Shaping a Nanobody Against a DjlA N-Terminal Domain Protein

An aspartate projects from a helix of the target, a negative charge with an arginine beside it and leucines and methionines nearby. The target is a co-chaperone DjlA N-terminal domain-containing protein from Desulfovibrio, and the binder is a nanobody. All structures here are computed, and each outcome reflects a model's assessment of the interface rather than a measurement.

Target sequence: MFSENFNPKQQAVFLGLLDRLIMADGVITVHEDVKMREFQAAFPDVIAEDIPDDILRTVFTARRDKVAVLLELLSVALAERSLNKDDEQFLEKLCIMLGLSQRDLGWMQSWVENMIFLIKQANKFMED

Starting nanobody: DVQLVESGGGSVQAGGSLRLSCAASGRTSKLKKMAWFRQAPGKEREFVVAILLKTGYTSYADSVKGRFTISVDNAKDTVYLQMNSLKPEDTAVYYCAAPTQLLRFYGNPDYWGLGTQVTVSS

This is the structural model for those sequences.
Amino acid sequence: MFSENFNPKQQAVFLGLLDRLIMADGVITVHEDVKMREFQAAFPDVIAEDIPDDILRTVFTARRDKVAVLLELLSVALAERSLNKDDEQFLEKLCIMLGLSQRDLGWMQSWVENMIFLIKQANKFMED
Amino acid sequence: DVQLVESGGGSVQAGGSLRLSCAASGRTSKLKKMAWFRQAPGKEREFVVAILLKTGYTSYADSVKGRFTISVDNAKDTVYLQMNSLKPEDTAVYYCAAPTQLLRFYGNPDYWGLGTQVTVSS
Repeated sequence: MFSENFNPKQQAVFLGLLDRLIMADGVITVHEDVKMREFQAAFPDVIAEDIPDDILRTVFTARRDKVAVLLELLSVALAERSLNKDDEQFLEKLCIMLGLSQRDLGWMQSWVENMIFLIKQANKFMED
Repeated sequence: DVQLVESGGGSVQAGGSLRLSCAASGRTSKLKKMAWFRQAPGKEREFVVAILLKTGYTSYADSVKGRFTISVDNAKDTVYLQMNSLKPEDTAVYYCAAPTQLLRFYGNPDYWGLGTQVTVSS
């Protein structure tokens, strides 16, 4: 997990960002439910926390933590489909709030798409 | 305990508008988000919109985007749903819901209202 070194505050705020992402269509896909359960298992007893956008950068200060947030959320958003417009807008705004470039977001998105493709390819080999 | 009471439902012609209210009472300080769901006859209850009470962050179902607007009056512990450009497929019982935690399953919040009927005729 890209988020494995988050401190408890970062974990709580990350789970709040995950709630915003999943909240976008109000229906949890099978993949989103699996990912949500994985994060809840990885962060036991952590309560999701919603914080104002203007203080988000005080929680995720290092570039590695900012990138970890976006990679984790992209992995959820891209798992079953291409990025829908609502998720795209959310991630673009989050990238701005964290002080990362839109070029960085584009590269992270491409990287996650490639990772998912390779995993699906490997799973296909194992079906036989 | 929290109690949620919806009001503002009624009948309207297609293209019309209605404004729903959801008044929360009791131990409302523990509420984290408020949501509207709706249930048409013979269908499962479906998500309409939610708002995070601390930040005002909102999310809408695709079927209502651009037509419905959620707002909150924290002084009155009341959430409003402005419904514009109503269509016959918007006909349903509308329920207010309030989970006490984020990342709750959207179809199973802690508190529900009793619902208010919205009917949109052709």

Numbering runs sequentially along each chain, not by an antibody scheme. The aspartate, target Asp19, meets the binder's CDR1 and CDR3 loops, while CDR2 covers target Arg20 and Met23. Each mutant is made from and compared with the parent, the best design so far. Replaced residues always belong to the binder, and the residues they touch to the target.

The first mutant combines Tyr57Lys, Ser59Ala and Phe105Ile. Tyr57 lies against target Arg20, Met23 and Phe90, Ser59 hydrogen-bonds to the Ala24 backbone, and Phe105 touches Met36. It is predicted to bind far worse. No reliable complex emerges, so the lost rings and the lost hydrogen bond all remain suspects.

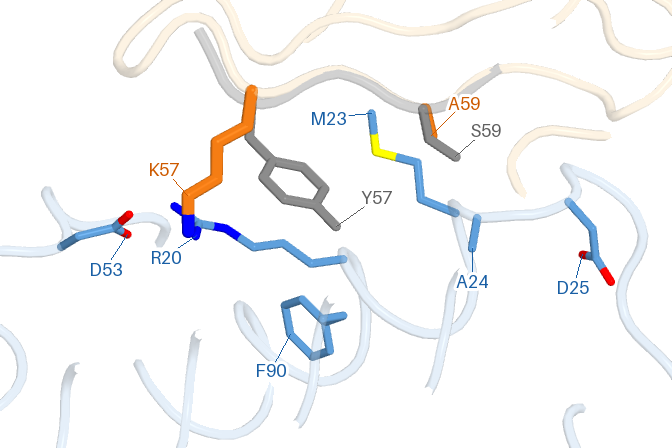
Tyr57Lys and Ser59Ala on the parent's pose, with old side chains gray, new ones orange, and target residues including Arg20, Met23 and Phe90 blue. The close-ups each come from a single predicted structure, whose polar contacts are dashed; the text goes by what most predictions agree on, which may be fewer bonds.

Lys33Arg and Tyr57Phe alter a salt bridge to target Asp19 and the ring beside Phe90. This mutant comes out behind in the prediction. Arg33 keeps the bridge, but Phe57 leaves Phe90 and binder Thr55 loses its hydrogen bond to Arg20, suggesting a less settled CDR2.

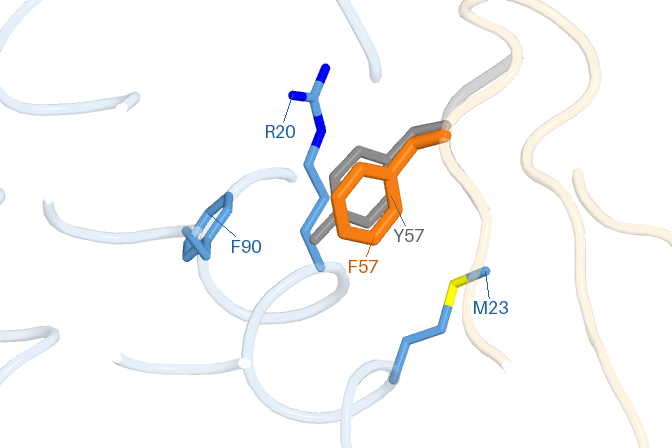
Tyr57Phe with target Arg20, Met23 and Phe90.

Ser59Val removes the hydroxyl bonded to target Ala24, while Leu102Arg replaces a leucine resting on Asp19, Ala48, Glu49 and Asp50. The result is a far poorer predicted binder. It cannot be placed with confidence, so acidic neighbours alone do not appear to guarantee arginine a fit.

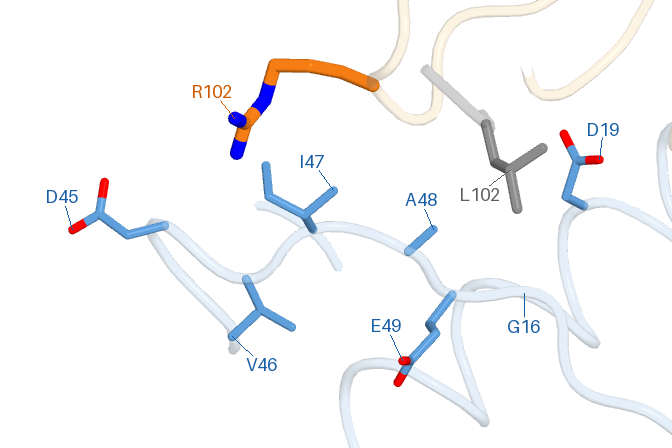
Leu102Arg on the parent's pose, near target Asp19, Ala48 and Glu49.

Next come Ile51Met, Leu52Gly and Ser59Arg. Ile51 has no steady partner, Leu52 touches target Arg20, Met23 and Asp50, and Ser59 meets Met23 and Ala24. The mutant is expected to be a weaker binder. Arg59 forms salt bridges with Asp86 and Asp87, but these may not repay the packing that disappears with glycine.

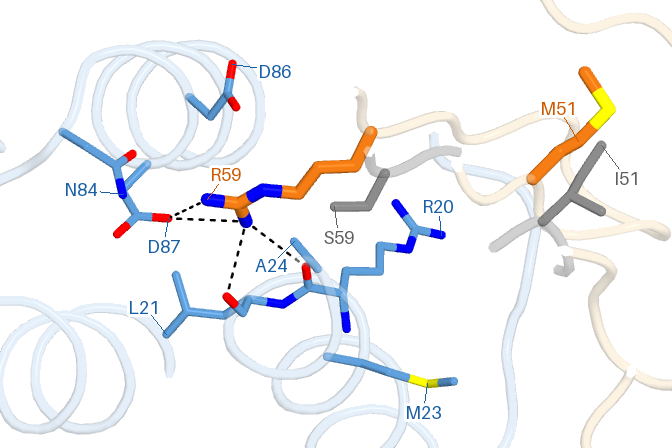
Ser59Arg and Ile51Met, with target Ala24, Asp86 and Asp87.

Leu102Gln and Tyr106Val replace the leucine beside target Asp19 and a tyrosine covering Ile22, Met23 and Ile28. Together they are predicted to bind worse. Gln102 hydrogen-bonds to the backbones of Val46 and Ala48 but leaves Asp19, and Val106 makes no steady contact, perhaps because it is too short.

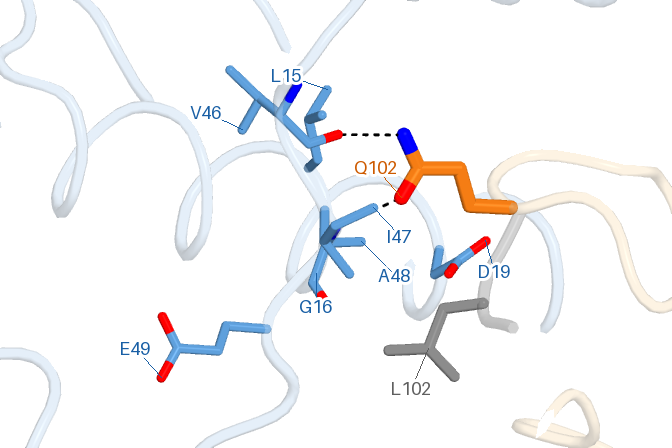
Leu102Gln with target Asp19, Val46 and Ala48.

Leu52Phe, Leu103Pro and Tyr106Leu change two neighbours of target Met23 as well as Leu103, which nestles among Leu15, Leu18, Ile22 and Met36 and hydrogen-bonds through its backbone to Asp19. The prediction puts this mutant far behind. Pro103 loses Leu18, Ile22 and the hydrogen bond. Proline has no amide hydrogen to donate, making it a plausible cause, though it is not tested alone.

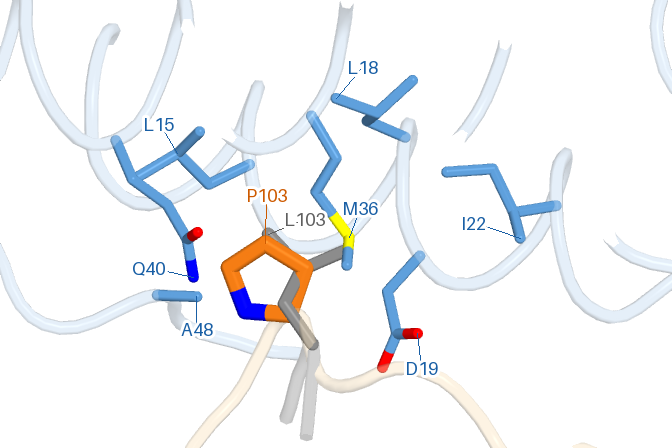
Leu103Pro with target Leu15, Leu18, Asp19 and Met36.

Thr55His and Tyr106Phe replace a threonine hydrogen-bonded to target Arg20 and Asp50 and remove the hydroxyl from the ring over Met23. A much weaker binder is expected. There is no dependable pose to inspect, but histidine may be too bulky for the threonine's place.

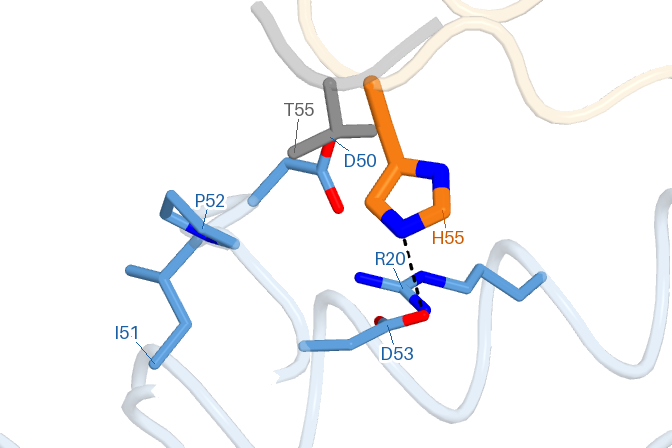
Thr55His with target Arg20, Asp50 and Pro52.

Lys33Arg, Thr55Ser and Gly107Asp, still made on the starting design, change the partner of target Asp19, the link to Arg20 and Asp50, and a glycine without steady contacts. This mutant comes out ahead in the prediction and becomes the parent. Arg33 keeps the salt bridge, Ser55 keeps both hydrogen bonds and adds one from its backbone to Asp50, and Asp107 finds no partner. A closer polar fit may outweigh some lost packing on Met23, but no single replacement can be credited.

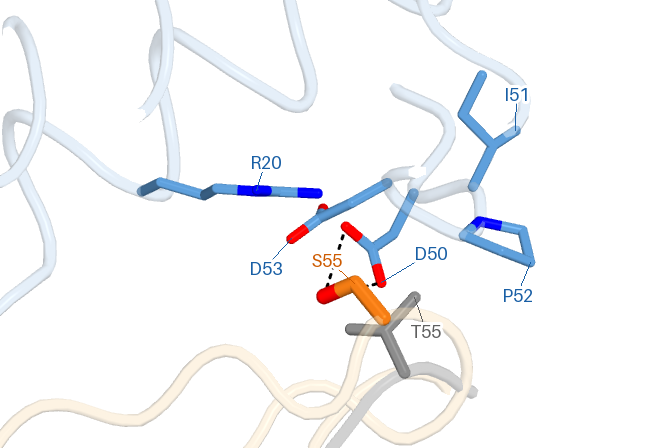
Thr55Ser with target Arg20 and Asp50.

Lys54Arg and Tyr106Leu follow. Lys54 only grazes target Asp50 and Pro52, while Tyr106 now touches Met23 and Gly26 and bonds to the Met23 backbone. The pair gives a better predicted binder and is carried forward. Leu106 retains Gly26, and Arg54 lies along Asp50 and forms a salt bridge with Glu49, plausibly a good match for this acidic loop.

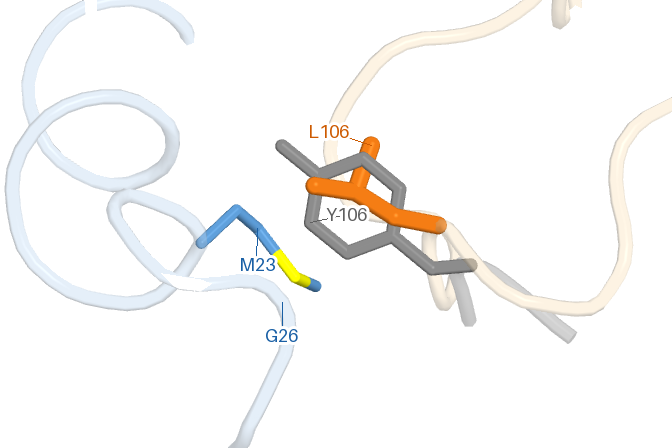
Tyr106Leu with target Met23 and Gly26.

Leu52Asn and Tyr57Asp put polar groups where leucine touches target Arg20 and Asp50 and tyrosine touches Arg20 and Phe90. Binding is predicted to be far worse. The model finds no convincing arrangement, possibly because this surface needs broad packing more than an opposite charge for Arg20.

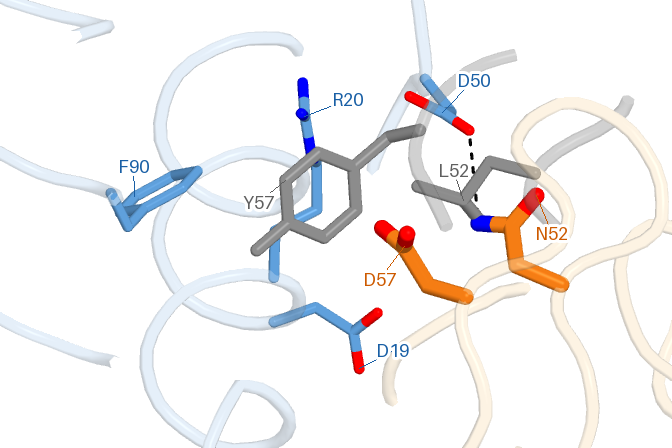
Leu52Asn and Tyr57Asp with target Arg20, Asp50 and Phe90.

Tyr57Phe and Pro99Gln alter that same ring and a proline with no steady target contact. The mutant is expected to be a stronger binder and becomes the parent. Phe57 keeps Arg20 and Phe90, and Gln99 has no lasting partner. Elsewhere, binder Lys32 and Ser59 gain hydrogen bonds to the backbones of target Ala48 and Met23, respectively, so the benefit may be indirect.

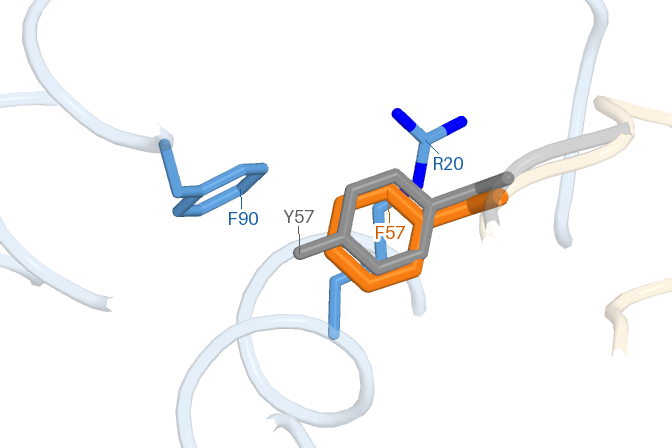
Tyr57Phe with target Arg20 and Phe90.

Leu102Pro and Leu103Val shorten the two CDR3 leucines that touch target Asp19. This mutant falls far behind in the prediction. Pro102 keeps only Ala48, and Val103 only Met36 and Ala48. The likely cost is the lost hold on Leu15, Leu18 and Asp19, including the backbone hydrogen bond.

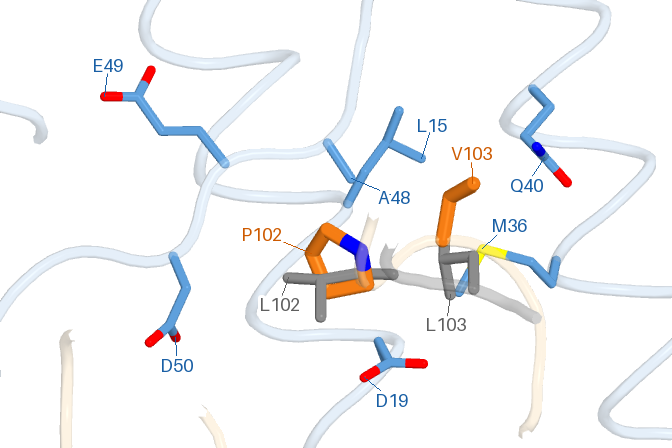
Leu103Val and Leu102Pro with target Leu15, Asp19, Met36 and Ala48.

Ser55Gly removes the hydroxyl bonded to target Arg20 and Asp50, and Phe57Tyr restores one to the ring against Arg20 and Phe90. A far poorer predicted binder results. Tyr57 keeps its partners and adds Met23, whereas Gly55 retains only the backbone bond to Asp50, which points tentatively to the missing serine side chain.

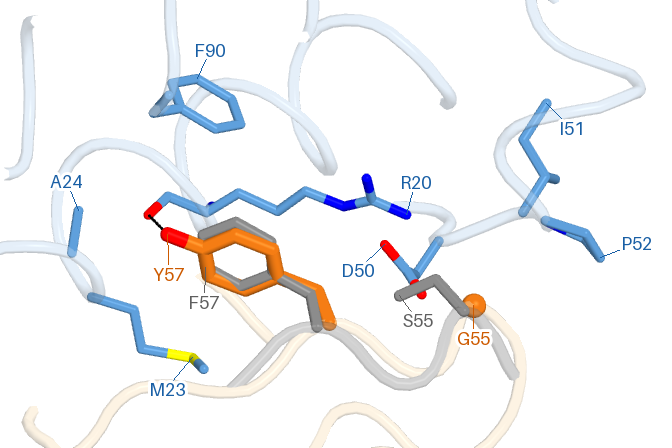
Ser55Gly and Phe57Tyr with target Arg20, Asp50 and Phe90.

Ser59Glu, Leu103Phe and Phe105Met change residues that meet, in turn, the target's Met23 backbone, its Leu15 patch and its Ile28. The mutant is predicted to bind much worse. Phe103 and Met105 preserve most contacts, but Glu59 loses the hydrogen bond and approaches Asp86, suggesting repulsion. Binder Arg54 also loses its salt bridge.

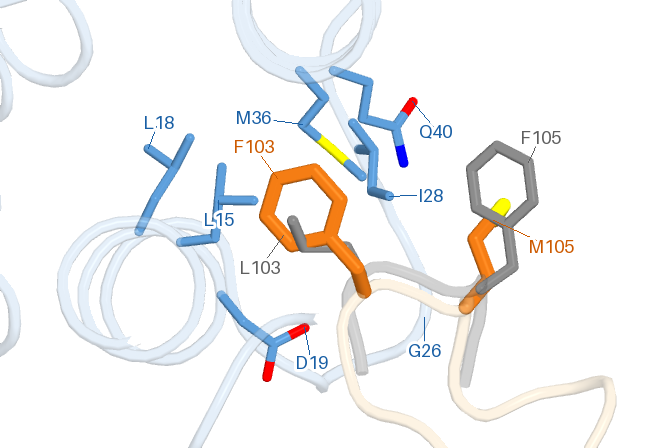
Leu103Phe and Phe105Met with target Leu15, Asp19, Ile28 and Met36.

Leu52Arg, Ser59Asp and Leu103Phe replace the leucine on target Arg20 and Asp50, the serine bonded to Met23, and the leucine in the Leu15 patch. The combination comes out far behind in the prediction. Arg52 forms a salt bridge with Asp19 but sits near the like-charged Arg20, Asp59 scarcely reaches the target, and binder Leu102 loses Asp19 and Ala48. Any of these may contribute.

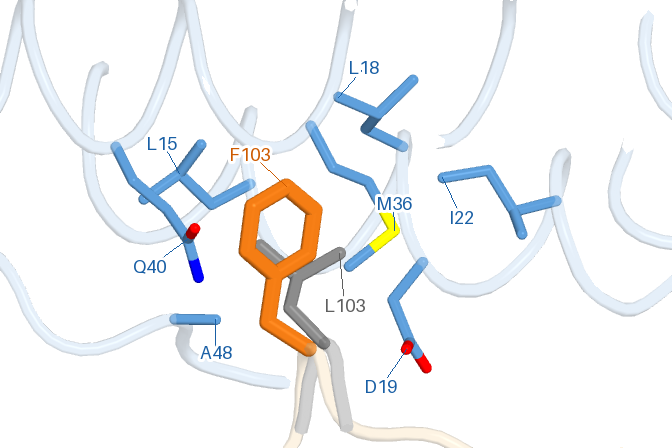
Leu103Phe with target Leu15, Leu18, Asp19 and Met36.

Leu52Ser, Arg54Leu and Leu102Glu replace three residues touching target Asp50, including the salt-bridge partner of Glu49. This mutant is expected to be a far weaker binder. Its placement is uncertain, but removing a positive charge and adding a negative one probably suits the acidic loop poorly.

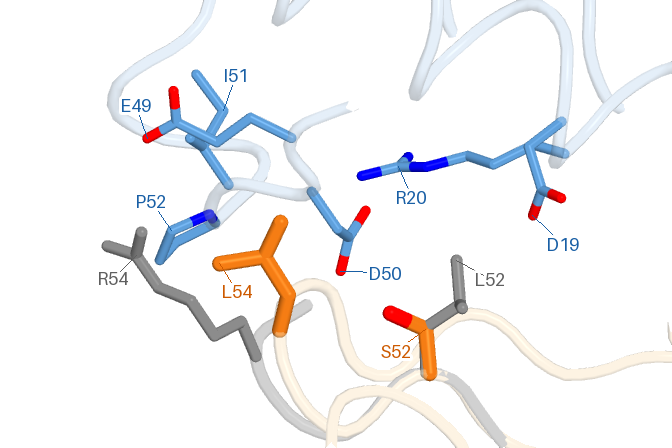
Arg54Leu and Leu52Ser on the parent's pose, near target Arg20, Glu49 and Asp50.

The best design overall carries Lys33Arg, Lys54Arg, Thr55Ser, Tyr57Phe, Pro99Gln, Tyr106Leu and Gly107Asp. It is predicted to bind far better than the starting nanobody, with a confidently modelled interface.

Final nanobody: DVQLVESGGGSVQAGGSLRLSCAASGRTSKLKRMAWFRQAPGKEREFVVAILLRSGFTSYADSVKGRFTISVDNAKDTVYLQMNSLKPEDTAVYYCAAQTQLLRFLDNPDYWGLGTQVTVSS

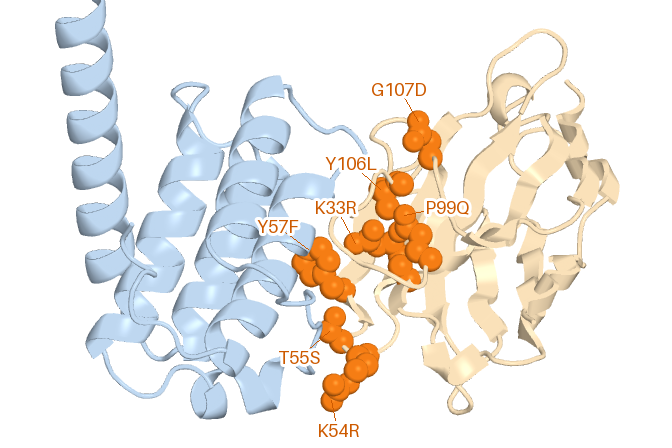
The final complex, with the target pale blue, the binder pale orange, and side chains that differ from the start as orange spheres.

Because the replacements come in groups, the preferences of single positions are inferences. The predictions favor a binder that surrounds target Asp19 with a positive side chain at 33 and leucines at 102 and 103, the latter supplying a backbone hydrogen bond and reaching Leu15, Leu18 and Met36. Around target Arg20, Glu49 and Asp50, they favor leucine at binder position 52, arginine at 54, a small hydroxyl side chain at 55 and an aromatic ring at 57 that also reaches Phe90. Serine at 59 suits the target backbone, and hydrophobic residues at 105 and 106 cover target Ile28, Met23 and Gly26.

The predictions disfavor combinations that put proline at 102 or 103, a charge at 102, small or polar residues at 52, or a charged residue in place of the ring at 57. The same holds for losing the hydroxyl at 55 or placing an acid at 59, near target Asp86.